# A nanobody against the helical face of F-box protein At1g70590

The surface covered by this nanobody was built mostly from helices. It combined acidic side chains, a hydrophobic patch, a short loop between helices and a proline–phenylalanine tail. It belonged to the F-box protein At1g70590 from Pentapetalae, and the sequence used may represent a single domain.

Target sequence: MLFLKWGKRFKHGRGGVKANVDKALDSFLKGAALGSTLAMVDAGLLYWELGNQDEAIVLYLKAAELGDPSGQCNLGISYLQGSPF

Starting nanobody (VHH, 121 residues): QVQLVESGGGLVQAGGSLRLSCAASGYTDSLSRMGWFRQAPGKEREGVAAMNLILDMALYADSVKGRFTISRDKGKNTVYLQMDSLKPEDTATYYCAARSIYALSSTDYQWGQGTQVTVSS

In silico complex, binder last:
């Protein structure tokens, strides 16, 4: 939960911090490593925006596997455009 | 910057097994993915297996699924590729590859020097 909040702050430049995509990724991926499906989806969305679509698909796959509806939706859309490799 | 050292390649009969190792050194705490690609003469380099290091999740090409197993040694930045039921069509140079969590492209890998796997009939 804390990593998700900081990831969003760094992504959007809020809460007294300047926007920083690398710090946003670091925060979201720490949350993902702890099992947060919300952090997985947010990391995936950021990777998708940056062009690292295979990593985004893997994060969506894991979130979907854990039952997250946003992971399931984003996975379906992303397979129209790429693969996890 | 990450340095990758492969080992374990060689010559083996069809149906046999080999185990490849890849040790990563340098800036390894920011790796999102480590894995294996291969390239046979006259063919394009193709993905074989990868480990997502954030999610601890294995990914396989369809052609090797059920025969190859990727694993990692926790805390040692080493991945292994166990290759069982080898076929002559698995003959290739196998390259270890690693990618940073900060990579901006799905093709932005660091590469090892490659190790030869030859499967004879």
């Amino acid at each position: 939960m804390l990593f998700l909040k900081w990831g969003k702050r760094f992504k959007h430049g809020r809460g007294g911090v300047k926007a920083n995509v690398d710090k946003a990724l670091d925060s979201f991926l720490k949350g993902a490593a702890l099992g947060s499906t919300l952090a997985m989806v947010d990391a995936g969305l950021l990777y998708w925006e940056l062009g690292n679509q295979d990593e985004a698909i893997v994060l969506y796959l894991k979130a979907a596997e854990l039952g997250d509806p946003s992971g399931q939706c984003n996975l379906g859309i992303s397979y129209l455009q790429g693969s996890p490799f | 910057q990450v340095q990758l050292v492969e080992s374990g390649g060689g010559l083996v009969q069809a149906g046999g097994s080999l185990r490849l190792s890849c040790a990563a050194s340098g800036y390894t705490d920011s790796l999102s993915r480590m894995g294996w690609f291969r390239q046979a003469p006259g063919k394009e380099r193709e993905g074989v297996a990868a480990m997502n290091l954030i999610l601890d999740m294995a990914l396989y090409a369809d052609s090797v699924k059920g025969r190859f197993t990727i694993s990692r040694d926790k805390g040692k930045n080493t991945v292994y590729l166990q290759m069982d039921s080898l076929k002559p069509e698995d003959t290739a140079t196998y390259y270890c590859a690693a990618r940073s969590i900060y990579a901006l492209s799905s093709t932005d890998y660091q590469w090892g020097q490659g190790t030869q796997v030859t499967v004879s009939s």

All structures and outcomes here came from a structural model, so they are plausible predictions that no experiment has checked. Residues are numbered sequentially along each chain, without an antibody numbering scheme.

At the start, binder R33 in CDR1 and R99 in CDR3 formed salt bridges with target D54 and E55, while CDR2 supplied much of the hydrophobic contact. At each step, a script edited the best design so far, called the working design.

## The hydrophobic face and the acidic pair

Step 1, L59F/I101L, ranked far lower than the starting design. Binder L59 had rested on target V58, while binder I101 had touched target L29 and hydrogen-bonded through its backbone to target Y47. The variant could not be placed reliably, and this step alone could not separate the two edits.

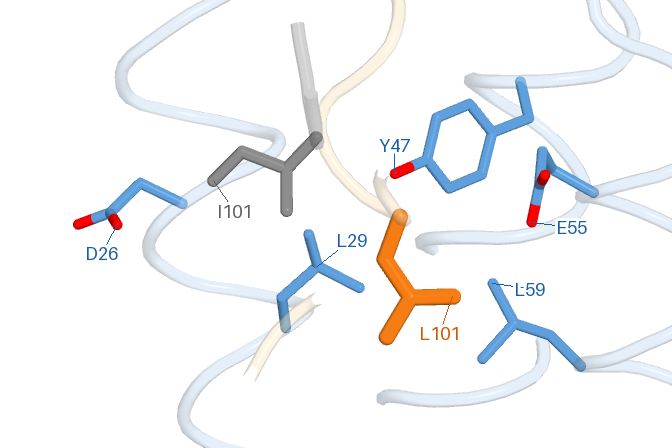
Binder edit I101L near target D26, L29 and Y47, with the old side chain in gray, the new one in orange and target residues in blue. These views use one predicted model apiece and draw its polar contacts as dashes; the text goes by what most predictions agree on, which may be fewer bonds.

In step 2, I54L/S106D made predicted binding much weaker. Binder I54 had lain against target L29 and A33, and binder S106 against target D54. No dependable pose remained. A new carboxylate beside target D54 may have been repelled, although the reshaped side chain at binder position 54 could also have been responsible.

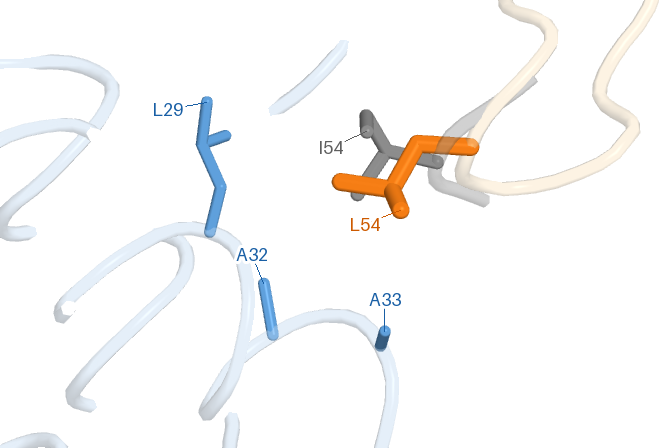
Binder edit I54L beside target L29, A32 and A33.

R99K, in step 3, scored above the working design and was carried forward. Arginine had formed salt bridges with target D54 and E55; lysine kept the bridge to D54 and hydrogen-bonded to target N52. Binder R33 also gained packing against both acids and a hydrogen bond to the D54 backbone. The slimmer cation may have preserved charge pairing while letting R33 settle closer.

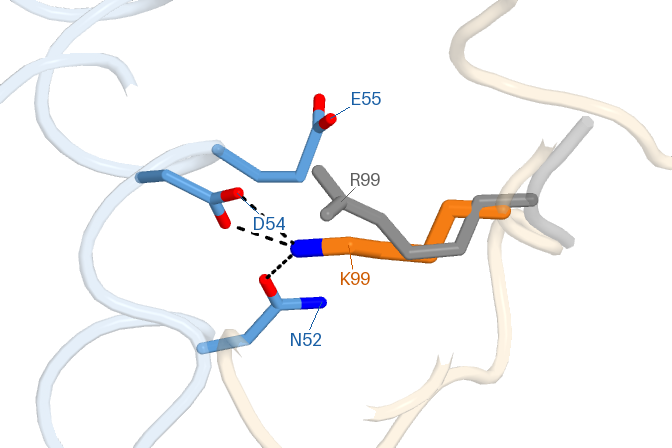
Binder edit R99K with target N52, D54 and E55.

## CDR2 and CDR3 along the helices

Step 4 introduced L55K/S105T, which was predicted to be strongly deleterious. Binder L55 had nestled among target A32, M40, V58, L59 and K62, whereas binder S105 had only grazed target G51 and N52. The variant had no well-defined placement. Putting a charge into a largely nonpolar site beside another lysine was the likelier cause, but neither edit was isolated.

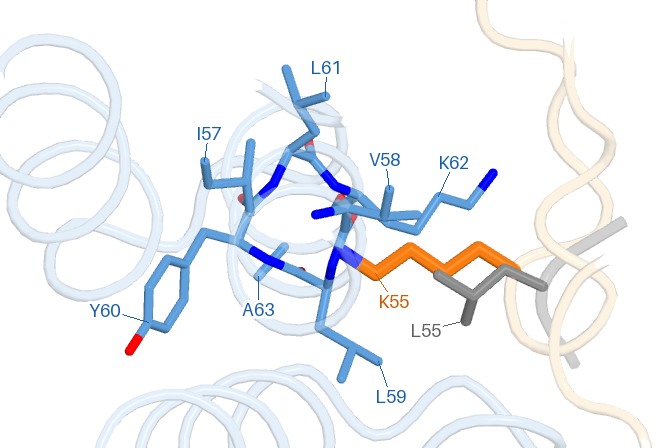
Binder edit L55K, laid onto the earlier design's pose, near target V58, L59 and K62.

With N52P/L59M, step 5 scored far below the working design. Binder N52 had hydrogen-bonded to target E55 and touched V58, and binder L59 had contacted target V58, P84 and F85. The new complex was too uncertain to interpret. Proline lacks the side-chain amide and constrains the backbone, which could explain the loss, although methionine may have contributed.

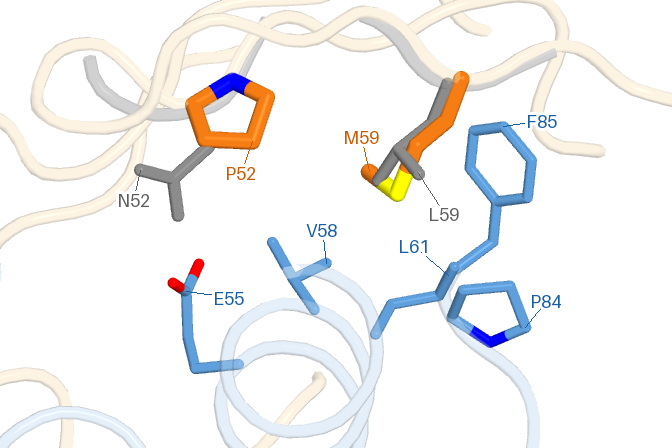
Binder edits N52P/L59M with target E55, V58, P84 and F85.

Step 6 made the single edit I101E, and predicted binding was much weaker. Isoleucine had packed against target L29, with its backbone bonded to target Y47, but glutamate gave no trustworthy pose. A negative charge probably suited neither the leucine surface nor the nearby target D26.

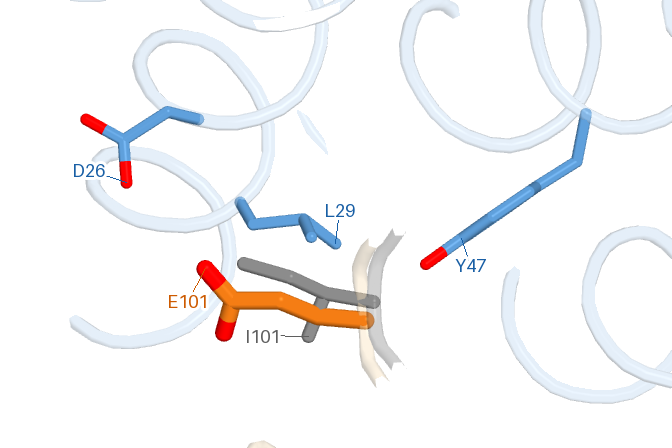
Binder edit I101E near target D26, L29 and Y47.

L59F alone, in step 7, ranked higher and joined R99K in the working design. Phenylalanine kept the same target partners as leucine: V58, P84 and F85. Elsewhere, binder framework residue F37 came against target F85, and binder S32 hydrogen-bonded to target E55. The larger ring plausibly filled out this hydrophobic cluster. That pointed to I101L as the problem in step 1, though that variant had also lacked R99K.

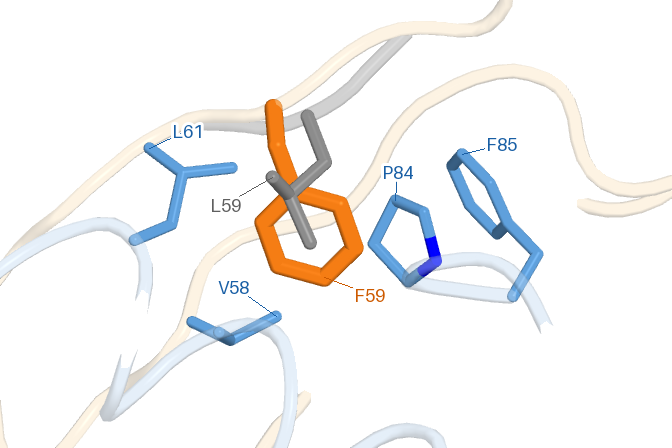
Binder edit L59F among target V58, L61, P84 and F85.

Step 8 took I54L by itself, and it was far inferior by the score. Isoleucine had reached target L29 and A33, but leucine reached only L29. Binder L55 also lost target M40 and V58, and binder F37 lost target F85. Since the two side chains are isomers, the site apparently depended on shape: moving a branch seemed enough to disturb packing well beyond the edit.

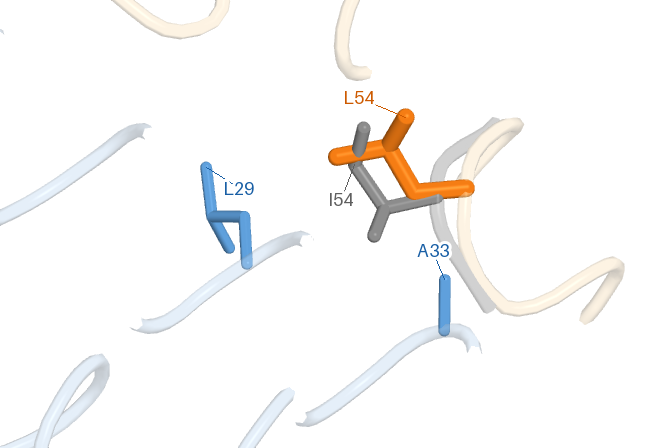
Binder edit I54L with target L29 and A33.

In step 9, I101K was predicted to be neutral and was not kept. Lysine preserved the contact with target L29 and the backbone bond to Y47, and added a salt bridge to target D26, while binder L55 lost target V58. The contrast with glutamate fitted an acidic neighborhood. The new bridge may simply have repaid the costs of desolvation and lost packing.

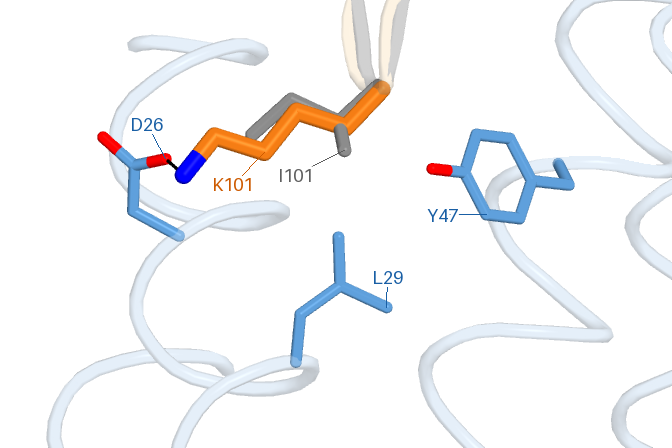
Binder edit I101K beside target D26, L29 and Y47.

## Around the acidic pair and the adjoining loop

Step 10, S32L/S106Y, ranked far lower than the working design. At binder position 32, a hydrogen bond to target E55 gave way to simple packing. Binder S106 had touched target D54 and shared a backbone hydrogen bond with G51, whereas tyrosine lay against target F85. Binder I54 and I101 gained some packing, but R33 lost its hold on target D54, salt bridge included. Disruption of this polar center probably mattered, whichever edit caused it.

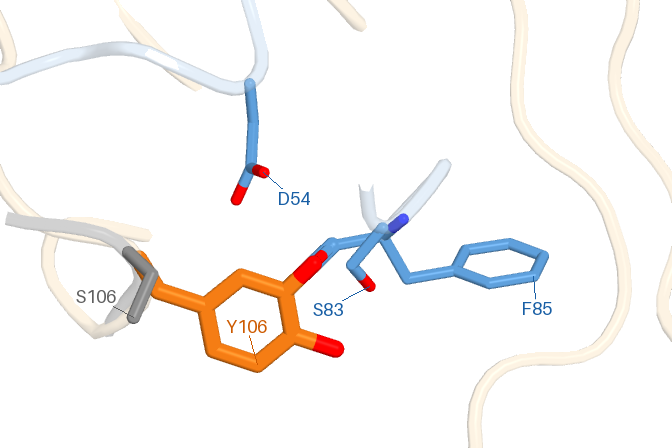
Binder edit S106Y, with the old binder laid onto the new pose, near target D54, S83 and F85.

For R33D/L104V in step 11, predicted binding was much weaker. Binder R33 had formed salt bridges with target D54 and E55 and hydrogen bonds to the backbones of D54 and P84, while binder L104 had made only glancing contact. No reliable arrangement emerged. Charge reversal opposite two acids was the natural suspect, although it was not tested alone.

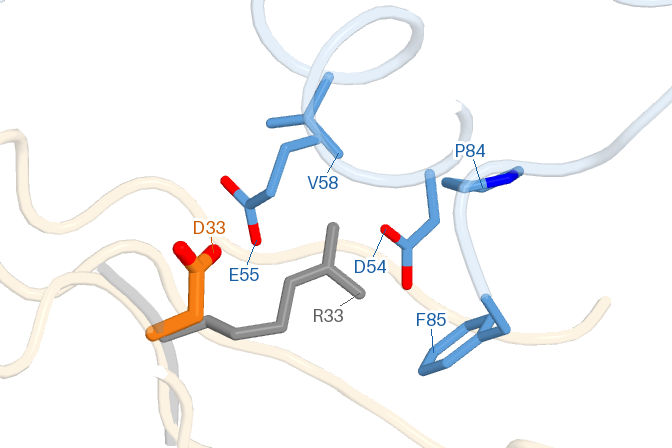
Binder edit R33D, laid onto the earlier design's pose, with target D54, E55 and P84.

L104P, in step 12, scored about level with the working design, which stayed unchanged. Leucine had skimmed target L50, G51 and N52, and proline was similarly detached. Binder K99 gained a salt bridge to target E55, while binder N52 and S106 lost their hydrogen bonds to target E55 and G51, respectively. Leucine evidently contributed little here, and the other shifts may have balanced out.

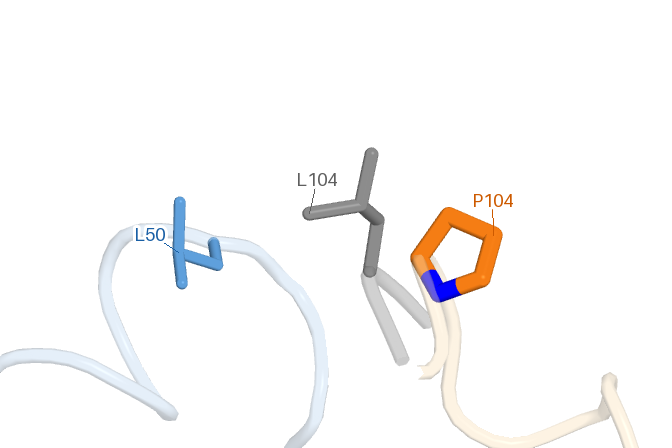
Binder edit L104P next to target L50.

## CDR2 from the target's tail to its hydrophobic patch

Step 13 introduced A50D, which scored far below the working design. Alanine had sat against target F85, but aspartate found no lasting partner. Binder S32 lost its hydrogen bond to target E55, and binder R33 loosened its contact with target D54, though binder I101 gained contact with target D26. A carboxylate probably fitted poorly in a small space beside an aromatic ring.

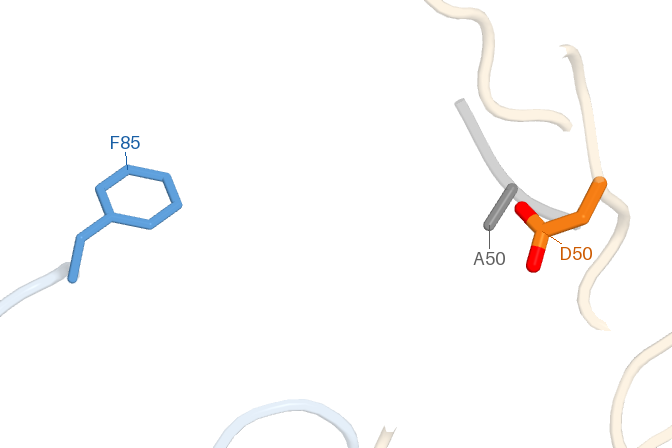
Binder edit A50D beside target F85.

In step 14, L55F ranked lower. The ring retained leucine's contacts with target A32, M40, L59 and K62 but missed V58. Binder F59 and K99 gained packing, while binder S32, F37 and I54 lost contacts with target E55, F85 and A33, respectively. The extra bulk may have nudged the nanobody out of its closest fit.

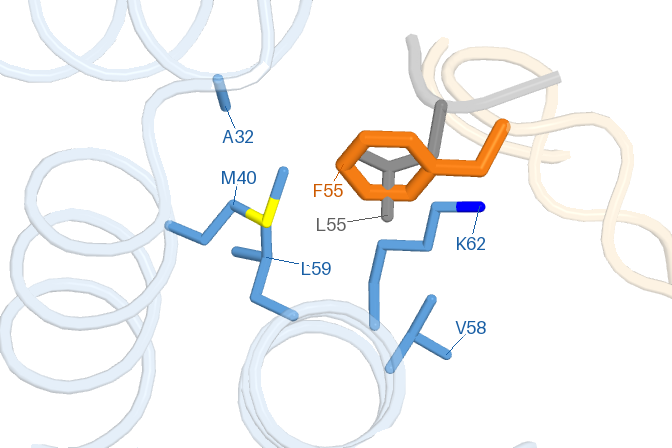
Binder edit L55F among target A32, M40, V58, L59 and K62.

## The CDR3 rim and the CDR2 face

S106L, in step 15, was predicted to be strongly deleterious. Leucine still touched target D54, but the backbone hydrogen bond that serine had shared with target G51 disappeared. A small residue probably let the two backbones approach, a reading consistent with the earlier variants carrying aspartate or tyrosine here.

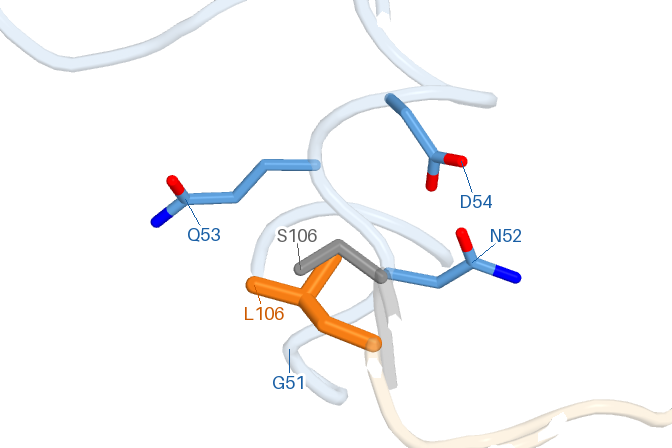
Binder edit S106L with target G51, N52, Q53 and D54.

Step 16, M57Y/L104Y, was superior by the score, and both edits entered the working design. Binder Y57 kept methionine's contacts with target L61 and K62 and added V58. Where binder L104 had hardly engaged, Y104 lay against target V21 and L50, hydrogen-bonded to D22 and made a backbone bond with target N52. Binder R33 and L55 shed some packing. The rings plausibly helped by widening the interface, but neither could be credited alone.

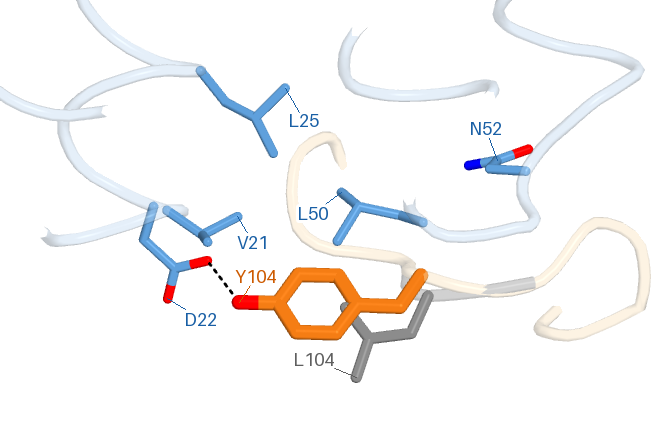
Binder edit L104Y with target V21, D22, L50 and N52.

With L55I in step 17, predicted binding was essentially unchanged, so leucine stayed. Both side chains contacted target A32, M40, L59 and K62. Unlike binder position 54, this site seemed indifferent to branching, provided the residue remained aliphatic and of similar size.

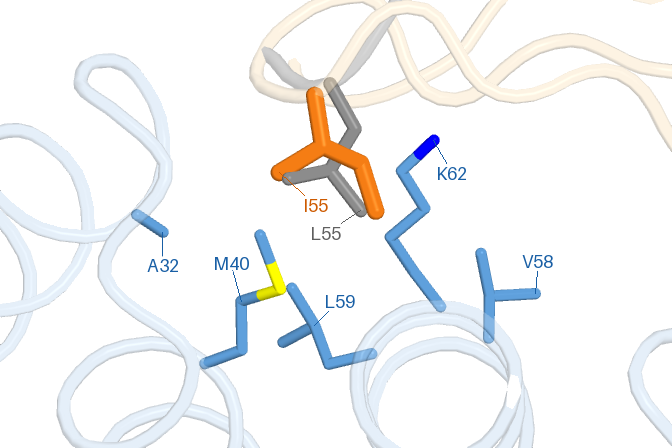
Binder edit L55I among target A32, M40, V58, L59 and K62.

Step 18, N52R, ranked far lower. The binder's asparagine had hydrogen-bonded to target E55 and rested on V58, and with arginine the complex could not be modelled with confidence. Although a cation might seem suited to E55, this one was probably too long for the space. As with the proline variant, the compact amide had been lost.

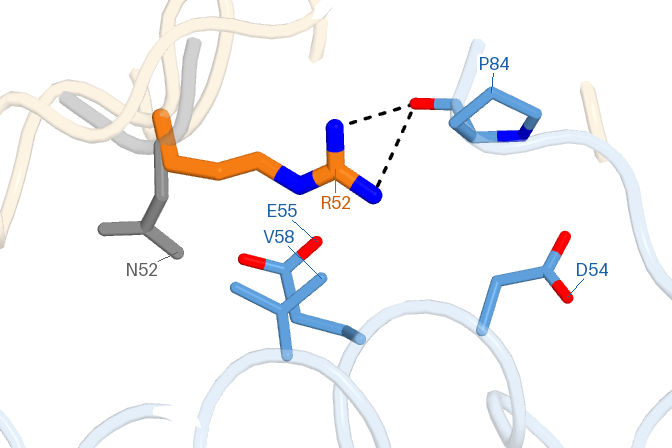
Binder edit N52R near target D54, E55, V58 and P84.

S105L, in step 19, was predicted to be neutral and was not adopted. Serine had brushed target G51 and N52, and leucine only brushed those and L50. The position appeared too peripheral for the added hydrophobic surface to matter.

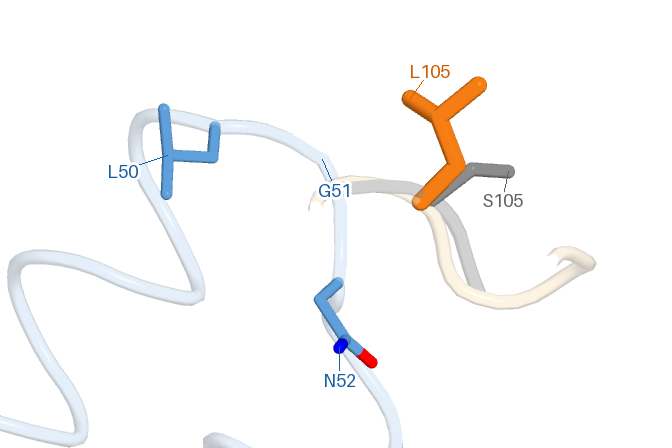
Binder edit S105L beside target L50, G51 and N52.

## The interface as a whole

The best design overall came from step 16 and carried M57Y/L59F/R99K/L104Y. It ranked far higher than the start, and its interface was predicted with confidence.

Final sequence: QVQLVESGGGLVQAGGSLRLSCAASGYTDSLSRMGWFRQAPGKEREGVAAMNLILDYAFYADSVKGRFTISRDKGKNTVYLQMDSLKPEDTATYYCAAKSIYAYSSTDYQWGQGTQVTVSS

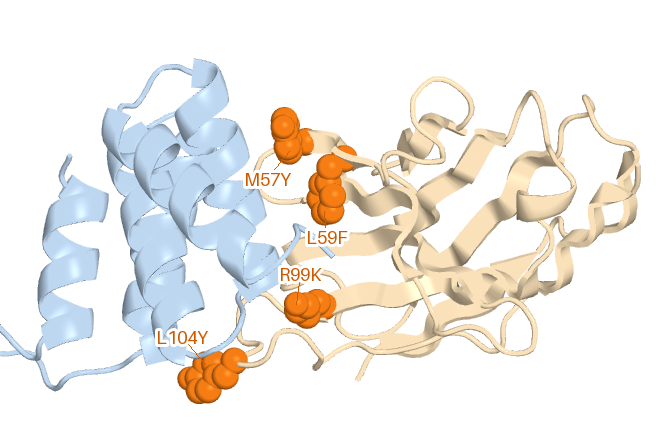
The whole final complex, with the target in pale blue, the binder in pale orange and the side chains that differ from the start as orange spheres.

At the polar center, the predictions favored cations facing target D54 and E55, with arginine at binder position 33 and lysine at 99. Nearby they favored compact polar residues: binder N52 to bond with target E55, and binder S106 to approach the backbone of target G51.

Around that center, they favored closely fitted nonpolar side chains on the binder. These were alanine at 50 and phenylalanine at 59 against the target's tail, isoleucine at 54, and leucine or isoleucine at 55. Binder position 101 accepted isoleucine or lysine against target L29. Tyrosines at binder positions 57 and 104 were favored as a pair, while serine and leucine served about equally at 105.

The predictions argued against acidic residues at binder positions 50 and 101, and probably at 33 and 106. They also disfavored leucine at 54, bulky replacements at 52 and 106, and phenylalanine at 55. On the less certain evidence of paired edits, proline at 52, lysine at 55 and leucine at 101 were also best avoided.